# Designing a minibinder around a tryptophan of triosephosphate isomerase

A tryptophan on a helix, flanked by acidic side chains, marked our site on the glycolytic enzyme triosephosphate isomerase. Structures and effects alike were computed rather than measured, by comparing predicted interfaces.

Target: MKQIIVGNWKMNGLTADAAKAADDIGAAMGQDVSGAQVVICPPFTQLALVGPKLREHGIALGAQDCHQDPCGAHTGDIAASMLRDLGVEYVILGHSERRRDHNELDETVREKAVAAAAAGLTPIVCVGESEDQRSAGDSQEAVGWQIQGSLPQGFTGIVAYEPVWAIGSGTAASQQDIADMTQFIREELVRQFGDAGKTIKILYGGSVNGRNAADILPLANVGGALVGNASLAAETFMPIVRAAVDI

Starting binder: MERRKPTLSPFEVFKLIGRNVIYAKIKLNDGSKLFIKFFKHKGSWYANYLFRKGDFYTYGNDIKIKEEEIPEVFKKIVEAHKDSIVDVELLR

Folding the sequences together gives this model.
Amino acid sequence: MKQIIVGNWKMNGLTADAAKAADDIGAAMGQDVSGAQVVICPPFTQLALVGPKLREHGIALGAQDCHQDPCGAHTGDIAASMLRDLGVEYVILGHSERRRDHNELDETVREKAVAAAAAGLTPIVCVGESEDQRSAGDSQEAVGWQIQGSLPQGFTGIVAYEPVWAIGSGTAASQQDIADMTQFIREELVRQFGDAGKTIKILYGGSVNGRNAADILPLANVGGALVGNASLAAETFMPIVRAAVDI
Amino acid sequence: MERRKPTLSPFEVFKLIGRNVIYAKIKLNDGSKLFIKFFKHKGSWYANYLFRKGDFYTYGNDIKIKEEEIPEVFKKIVEAHKDSIVDVELLR
Repeated sequence: MKQIIVGNWKMNGLTADAAKAADDIGAAMGQDVSGAQVVICPPFTQLALVGPKLREHGIALGAQDCHQDPCGAHTGDIAASMLRDLGVEYVILGHSERRRDHNELDETVREKAVAAAAAGLTPIVCVGESEDQRSAGDSQEAVGWQIQGSLPQGFTGIVAYEPVWAIGSGTAASQQDIADMTQFIREELVRQFGDAGKTIKILYGGSVNGRNAADILPLANVGGALVGNASLAAETFMPIVRAAVDI
Repeated sequence: MERRKPTLSPFEVFKLIGRNVIYAKIKLNDGSKLFIKFFKHKGSWYANYLFRKGDFYTYGNDIKIKEEEIPEVFKKIVEAHKDSIVDVELLR
């Protein structure tokens, strides 16, 4: 199965930095990494600059969010069709930072996924339990409910598992924790979508880097990674991409 | 330390904290769990549930309700399980 590596730049990349990172990552895309799908998701302000640079090297362009409505009086928001117009192919939805800081409900994420698919984008829907939910022994209930609520009927996108309790805490999720939860997510996707659920890619969105990628990516239900900080420079990102090719 | 038990309906908790979502967790004497969500989305209130017993999950659907109905809906759910409830907990 072809792995997909998604670089989520988050709120980073002034123009010069964004151009350099795109050029450097593009230059590092040799024939030896053609076995992996690579996506870079810059902030909205850099999509037009970065997109052509990425496409020259077979790297897909992604975005970090979209609005659920196709257009209208939503000052400051970006519609999925506006992203498609710029050549965006993927959109991250329901990222833990948006669920936390912008109160995005599962139902809003589901509506965004519908809008993204209707515009021809592939949604990458993020799920993950909080530290409180994990401490209470409710990790599977939390993630299962997010899947049921965030994924529309007929969903054909991607799911990213982000163990929120491990992000930024200095505590990494173990390989066993990742394997157990991605197995549960696979079971839930099959229960909800039947045979289609067998092939929905599940990405791991924790602290992925060049040292742990080779241990995480081969896990049976892991189809790639959603990479944060390590995606900001070629020297930290490309080791992860190379590990995905060897799967 | 004493475990905090809610003495207020979910509706009263909404009024006190100003939130547009509340979760409740009900533990039953057979080890199963019932989770209840009341939430406001696009100007309307909804109720939903998740029930877990062992490896089996039952998901409800979003059911539109009126805000003023939330205390009675919660009361009916608790009453329906009154002989089985071990614990009722409001989650944040």

The tryptophan was the target's Trp145. The binder, which carried every mutation, had 92 residues, so all higher numbers belong to the target. Each variant was built on the best design so far, the current lead, and compared with it.

## 1. N48K

Binder Asn48, on strand 3, only grazed Trp145 and Gln148. The calculation disfavored lysine here. Lys48 paired with Glu107, packed on Trp145 and hydrogen-bonded to Gln148, but sat near the positive Arg110, while Tyr57 left Glu141. The contacts did not settle the cause.

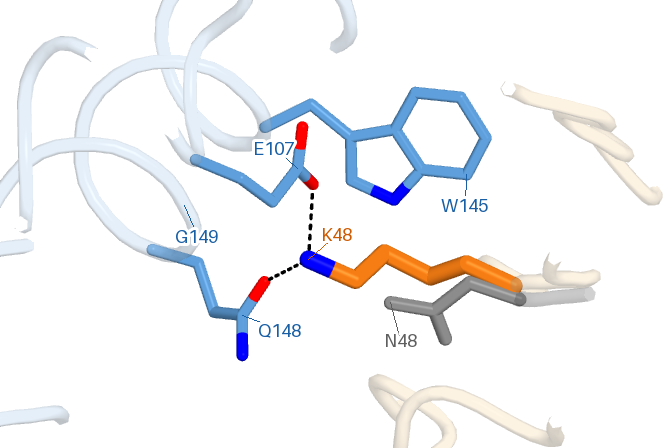
N48K near Glu107, Trp145 and Gln148, with the old side chain gray, the new one orange and target residues blue. In every panel, a dashed line is a polar contact in that particular model; the discussion ignores those that don't recur across predictions.

## 2. F39K

Phe39, on strand 2, lay against Glu107. Replacing it with lysine was predicted to diminish binding. Lys39 touched Leu105 and formed a salt bridge with Glu107, but Lys37 lost its own bridge to that glutamate. Perhaps an aromatic ring had been spent merely to swap one charge pair for another.

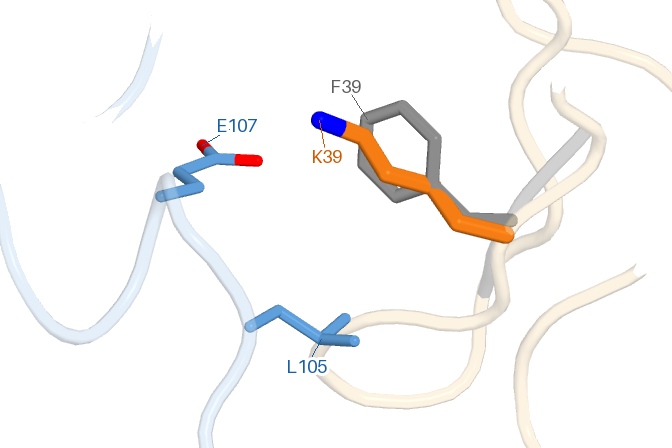
F39K beside Leu105 and Glu107.

## 3. K25V, K37N, Y57V, D62G

Lys25 paired with Asp138, Lys37 with Asp106 and Glu107, and Asp62 with Arg110, while Tyr57 met Gln140, Glu141 and Phe184. This variant was strongly disfavored, and the model could not place it reliably. Removing so many charge partners at once was a plausible cause.

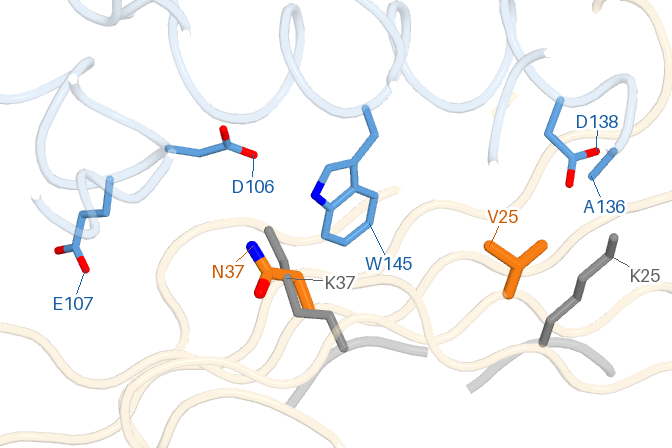
K37N and K25V with Asp106, Glu107, Asp138 and Trp145.

## 4. N48I, L50H, R52N, D62A

On strand 3, Leu50 packed on Glu141 and Trp145, and Arg52 bonded to Gln140 and Glu141. Asn48 and Asp62 changed with them. Predicted binding fell sharply, again without a trustworthy pose. Losing both a greasy contact and a salt bridge near the tryptophan may have been responsible.

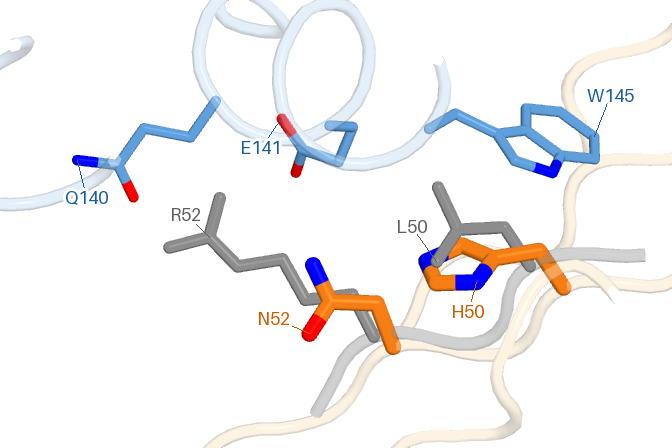
L50H and R52N near Gln140, Glu141 and Trp145, with the variant laid onto the earlier pose.

## 5. K25R

Lys25, on strand 1, made a salt bridge with Asp138. Arginine was predicted to boost binding, and this variant became the current lead. Arg25 kept the bridge, packed against Asp138 and hydrogen-bonded to the backbone of Ala136. Its longer reach and broad guanidinium group probably suited this acidic edge.

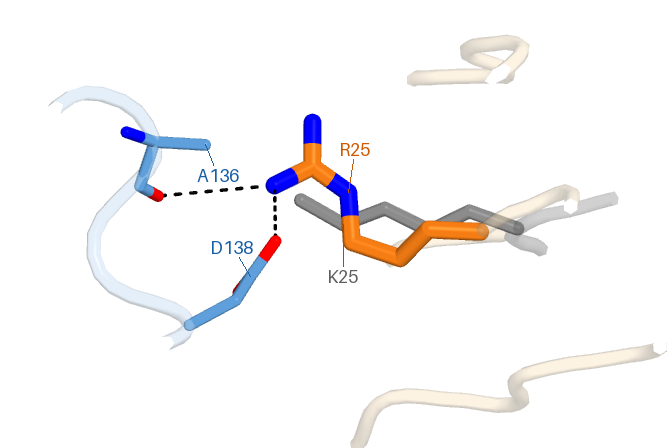
K25R beside Ala136 and Asp138.

## 6. R25S

Next, that arginine, touching Ala136 and Asp138, became serine. The calculation strongly disfavored the change. Ser25 still hydrogen-bonded to Asp138, but the salt bridge and packing were gone. With lysine between the two, the series suggested a preference for a long, positive side chain.

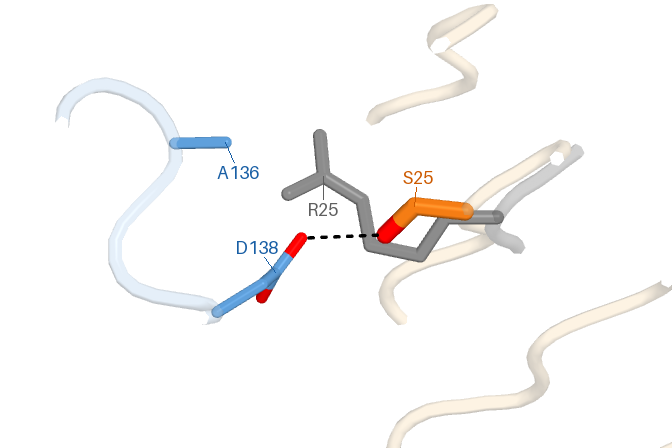
R25S beside Ala136 and Asp138.

## 7. K40F, Y49F, K66T, L91I

Lys40 skimmed Leu105, Tyr49 skimmed Trp145 and Leu91 skimmed Asp138, while Lys66 had no lasting contact. The set was favored, and all four mutations were carried forward. The new side chains remained peripheral, but binder Arg19 and Asn20 gained hydrogen bonds to Arg100 and Asn103. The benefit may have been indirect, and no single mutation could be credited.

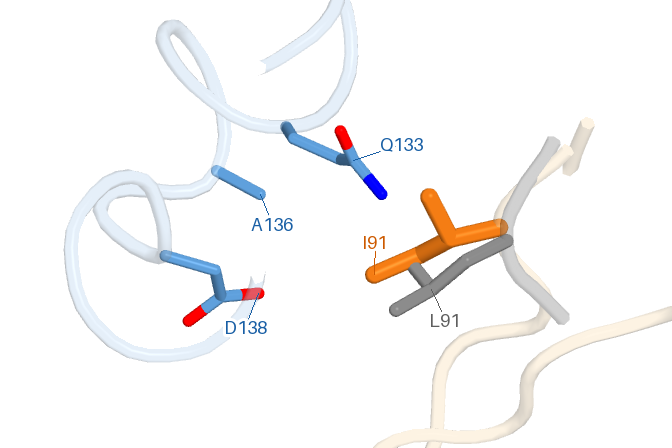
L91I near Gln133, Ala136 and Asp138.

## 8. F35Y, F49Y, R52W, R92A

Phe35 rested on Asp138, Glu141 and Trp145, and Arg52 bonded to Gln140 and Glu141. Phe49 and Arg92 were marginal. Together, the mutations were predicted to diminish binding greatly. Tyr35 added a hydrogen bond to Asp138, and Trp52 packed on Gln140, Glu141 and Phe184 but lost arginine's polar bonds. Extra packing apparently could not replace that charge pair.

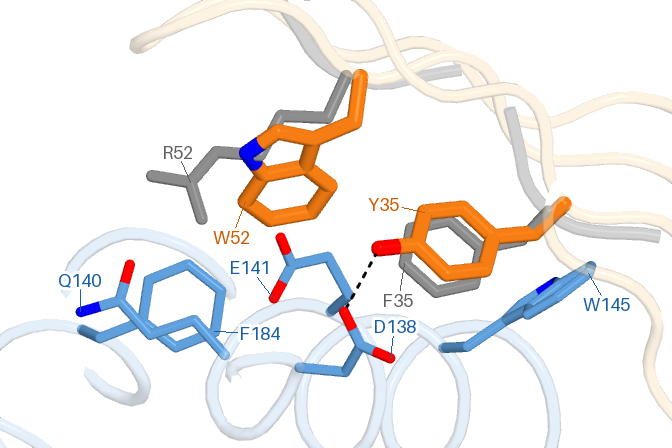
F35Y and R52W among Asp138, Gln140, Glu141, Trp145 and Phe184.

## 9. F39Y, H41F, Y57L, E79N

Phe39 and His41 both lay on Leu105 and Glu107, with His41 also bonding to Glu111. Tyr57 touched Glu141 and Phe184, and Glu79 had no steady partner. The calculation favored this combination, which became the current lead.

Tyr39 kept its packing and added a hydrogen bond to Glu107. Phe41 gave up histidine's bond but spread across Leu105, Glu107, Thr108 and Glu111, while Leu57 retained only Phe184. Fuller aromatic coverage of this helix may have helped, although no mutation was tested alone.

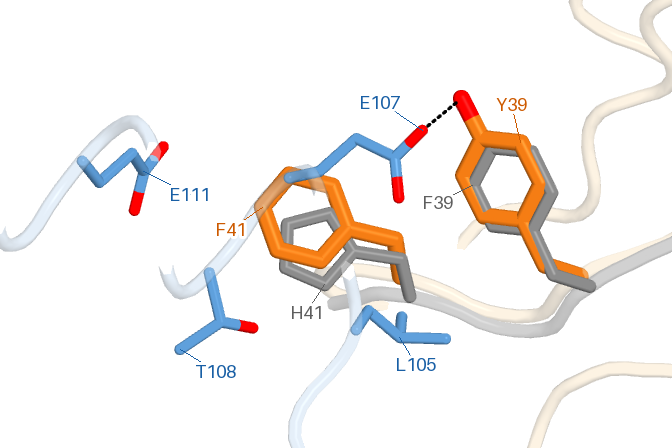
H41F and F39Y against Leu105, Glu107, Thr108 and Glu111.

## 10. S9R, F40H, L50M, V73I

Only Leu50, against Glu141 and Trp145, had firm contacts; Phe40 brushed Leu105, and Ser9 and Val73 made no regular contact. This variant was disfavored. Met50 kept the same partners, but Asn20 and Tyr39 both slipped off Leu105, hinting that this patch had loosened indirectly.

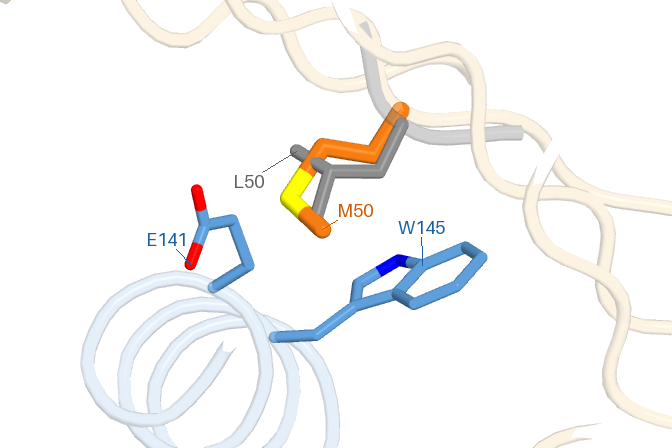
L50M beside Glu141 and Trp145.

## 11. N20D, Y39W, K42E, F49A

Asn20 engaged Asn103 and Leu105, Tyr39 covered Leu105 and Glu107, Lys42 paired with Glu111, and Phe49 grazed Trp145. A large drop in binding was predicted. Glu42 now faced Glu111 with like charge, neither Asp20 nor Trp39 packed on Leu105, and Lys37 lost its Glu107 bridge. Adding acids opposite an acidic surface was probably part of the cost.

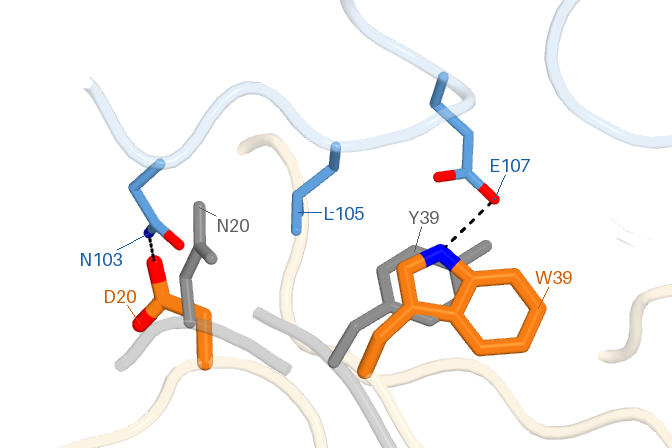
Y39W and N20D near Asn103, Leu105 and Glu107.

## 12. Y23I, K33R, K37Y, Y59Q

Tyr23, Lys37 and Tyr59 all touched Trp145. Tyr59 also reached Gly144, Gln148, Glu188 and Arg191, while both lysines made salt bridges, Lys33 with Asp138 and Glu141. The calculation heavily disfavored the variant and found no dependable placement. Plausibly, too much of the tryptophan's surround had changed at once.

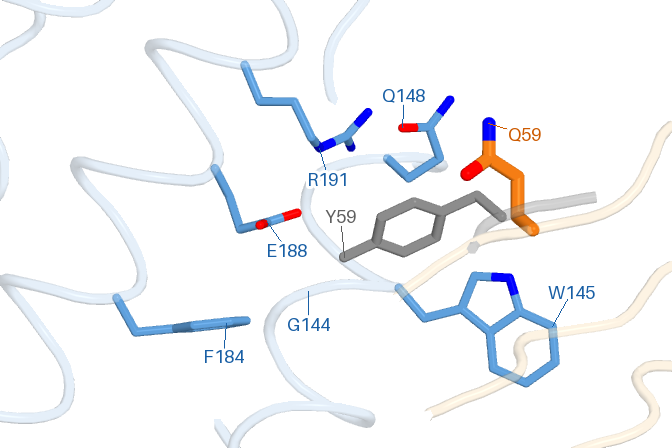
Y59Q near Gly144, Trp145, Gln148 and Glu188, with the variant laid onto the earlier pose.

## 13. N20F, K37W, L57N, D62R

Asn20 held Asn103 and Leu105, Lys37 bridged Asp106 and Glu107, Leu57 touched Phe184, and Asp62 sat near the like-charged Glu107. These mutations were predicted to diminish binding substantially. Arg62 did pair with Glu107, but Trp37 kept only its Trp145 contact, Phe20 disengaged and Asn57 scarcely reached the target. The losses seemingly outweighed the new bridge.

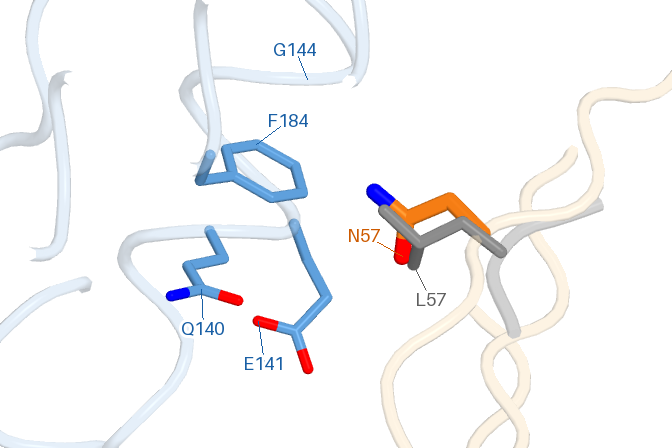
L57N near Gln140, Glu141, Gly144 and Phe184.

## 14. N20T, V21L, F35L, L50Y

Asn20 and Val21 shared Leu105, while Phe35 and Leu50 shared Glu141 and Trp145. The result was strongly disfavored. Leu21 and Tyr50 kept their partners, but Thr20 lost hold, Leu35 missed Asp138 and Leu57 left Phe184. Even with similar chemistry, the new shapes seemed to fit less well.

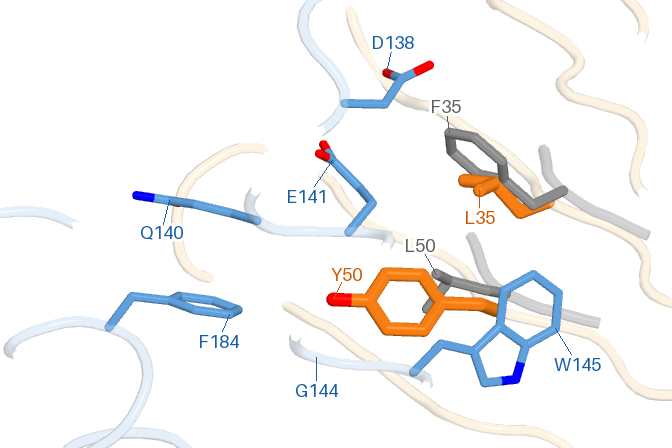
F35L and L50Y near Asp138, Glu141, Trp145 and Phe184.

## 15. R19L, K37Q, K42L, Y59M

Arg19 by now only skirted Arg99, Arg100 and Asn103. Lys37 and Lys42 made salt bridges, and Tyr59 spanned the Trp145 and Glu188 helices. Binding was predicted to diminish steeply. Both lysines' bridges vanished, and Met59 stayed on Gly144, Trp145 and Gln148 but lost Glu188 and Arg191. Packing alone apparently did not suffice.

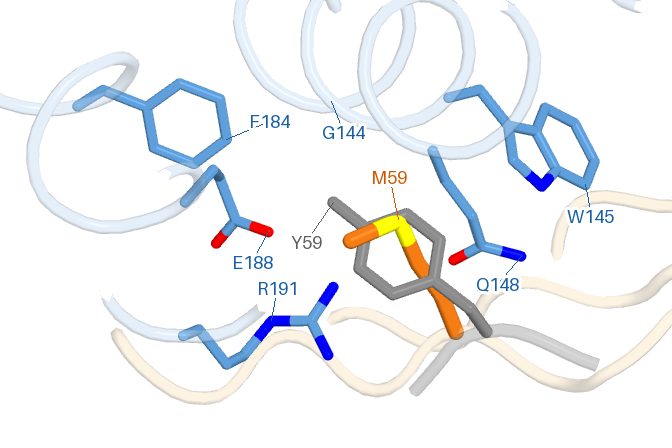
Y59M among Gly144, Trp145, Gln148, Glu188 and Arg191.

## 16. E2S

Glu2, near the binder's N-terminus, had no persistent target contact. The calculation was essentially indifferent to serine, and the current lead stayed. Ser2 did not engage the target either, which probably explained the tie.

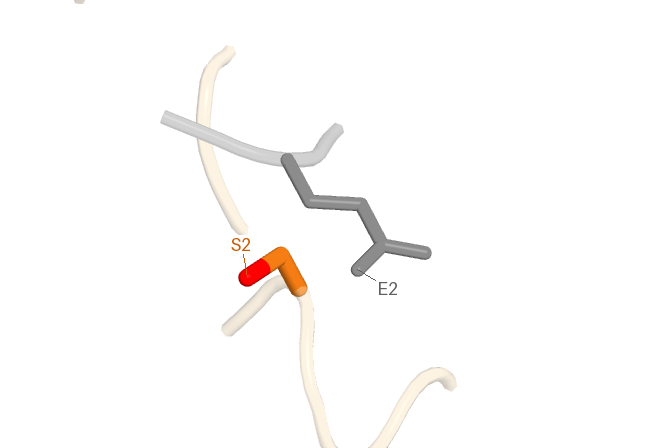
E2S, with the old binder laid onto the new pose and no target residue close enough to draw.

## 17. I36L, K37M, Y39L, F49V

Ile36 and Phe49 grazed Trp145, while Lys37 and Tyr39 both bonded to Glu107. This set was disfavored by a wide margin. Met37 and Leu39 preserved the packing but offered nothing polar to Asp106 or Glu107, suggesting that these acids needed charged or hydrogen-bonding partners.

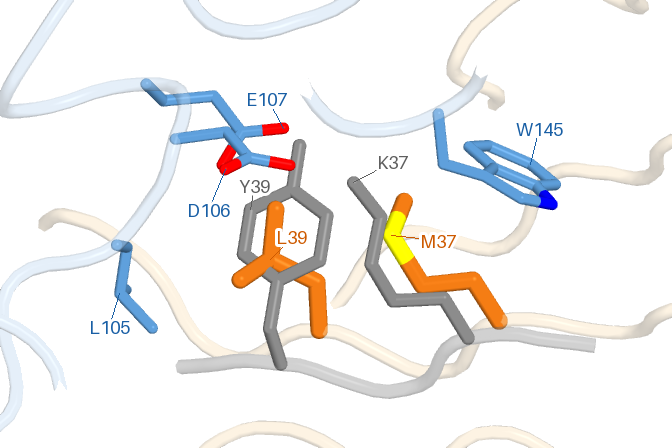
K37M and Y39L with Leu105, Asp106, Glu107 and Trp145.

## 18. N48K

In the current lead, Asn48 packed on Trp145. Lysine was once again predicted to diminish binding, although it kept that contact and bonded to Glu107 and Gln148. Nothing in the contacts accounted for this, a reminder that extra bonds need not improve a design.

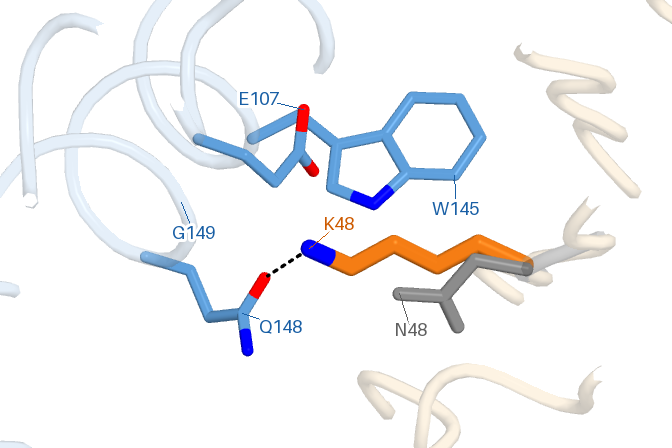
N48K near Glu107, Trp145 and Gln148.

## What the target wants

Variant 9 was the best overall, carrying K25R, F39Y, K40F, H41F, Y49F, Y57L, K66T, E79N and L91I. It was strongly favored over the start, with a confidently predicted interface.

Final binder: MERRKPTLSPFEVFKLIGRNVIYARIKLNDGSKLFIKFYFFKGSWYANFLFRKGDFLTYGNDIKITEEEIPEVFKKIVNAHKDSIVDVELIR

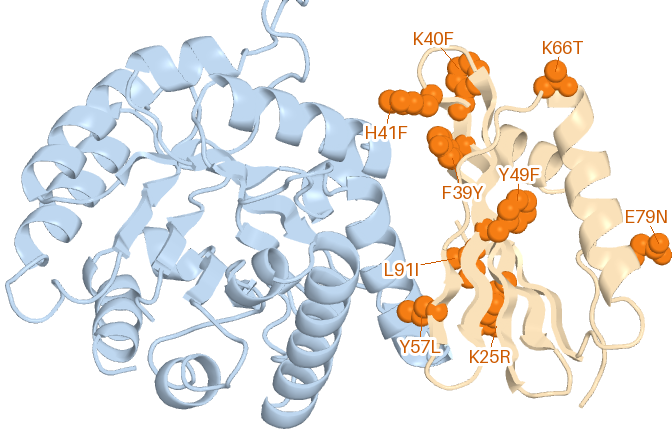
The final complex, with the target pale blue, the binder pale orange and side chains that differ from the start as orange spheres.

The predictions favored surrounding the target's Trp145 with binder Tyr23, Phe35, Leu50 and Tyr59, the last also hydrogen-bonding to Glu188. Around that core, they favored positive partners for the acids: Arg25 and Lys33 for Asp138, Lys33 and Arg52 for Glu141, Lys37 for Asp106 and Glu107, and Lys42 for Glu111. Near Leu105 and Glu107, they preferred aromatic Tyr39 and Phe41, with Asn20 bonding to the Asn103 loop.

They disfavored serine at 25, lysine at 39 or 48, and combinations that stripped the charge from 37, 42 or 52 or replaced Asn20 or Tyr59. Because those combinations changed several residues at once, each position's share remained an inference. Overall, the calculation favored a snug aromatic and aliphatic face, with positive charge placed where an acid still lacked a good partner.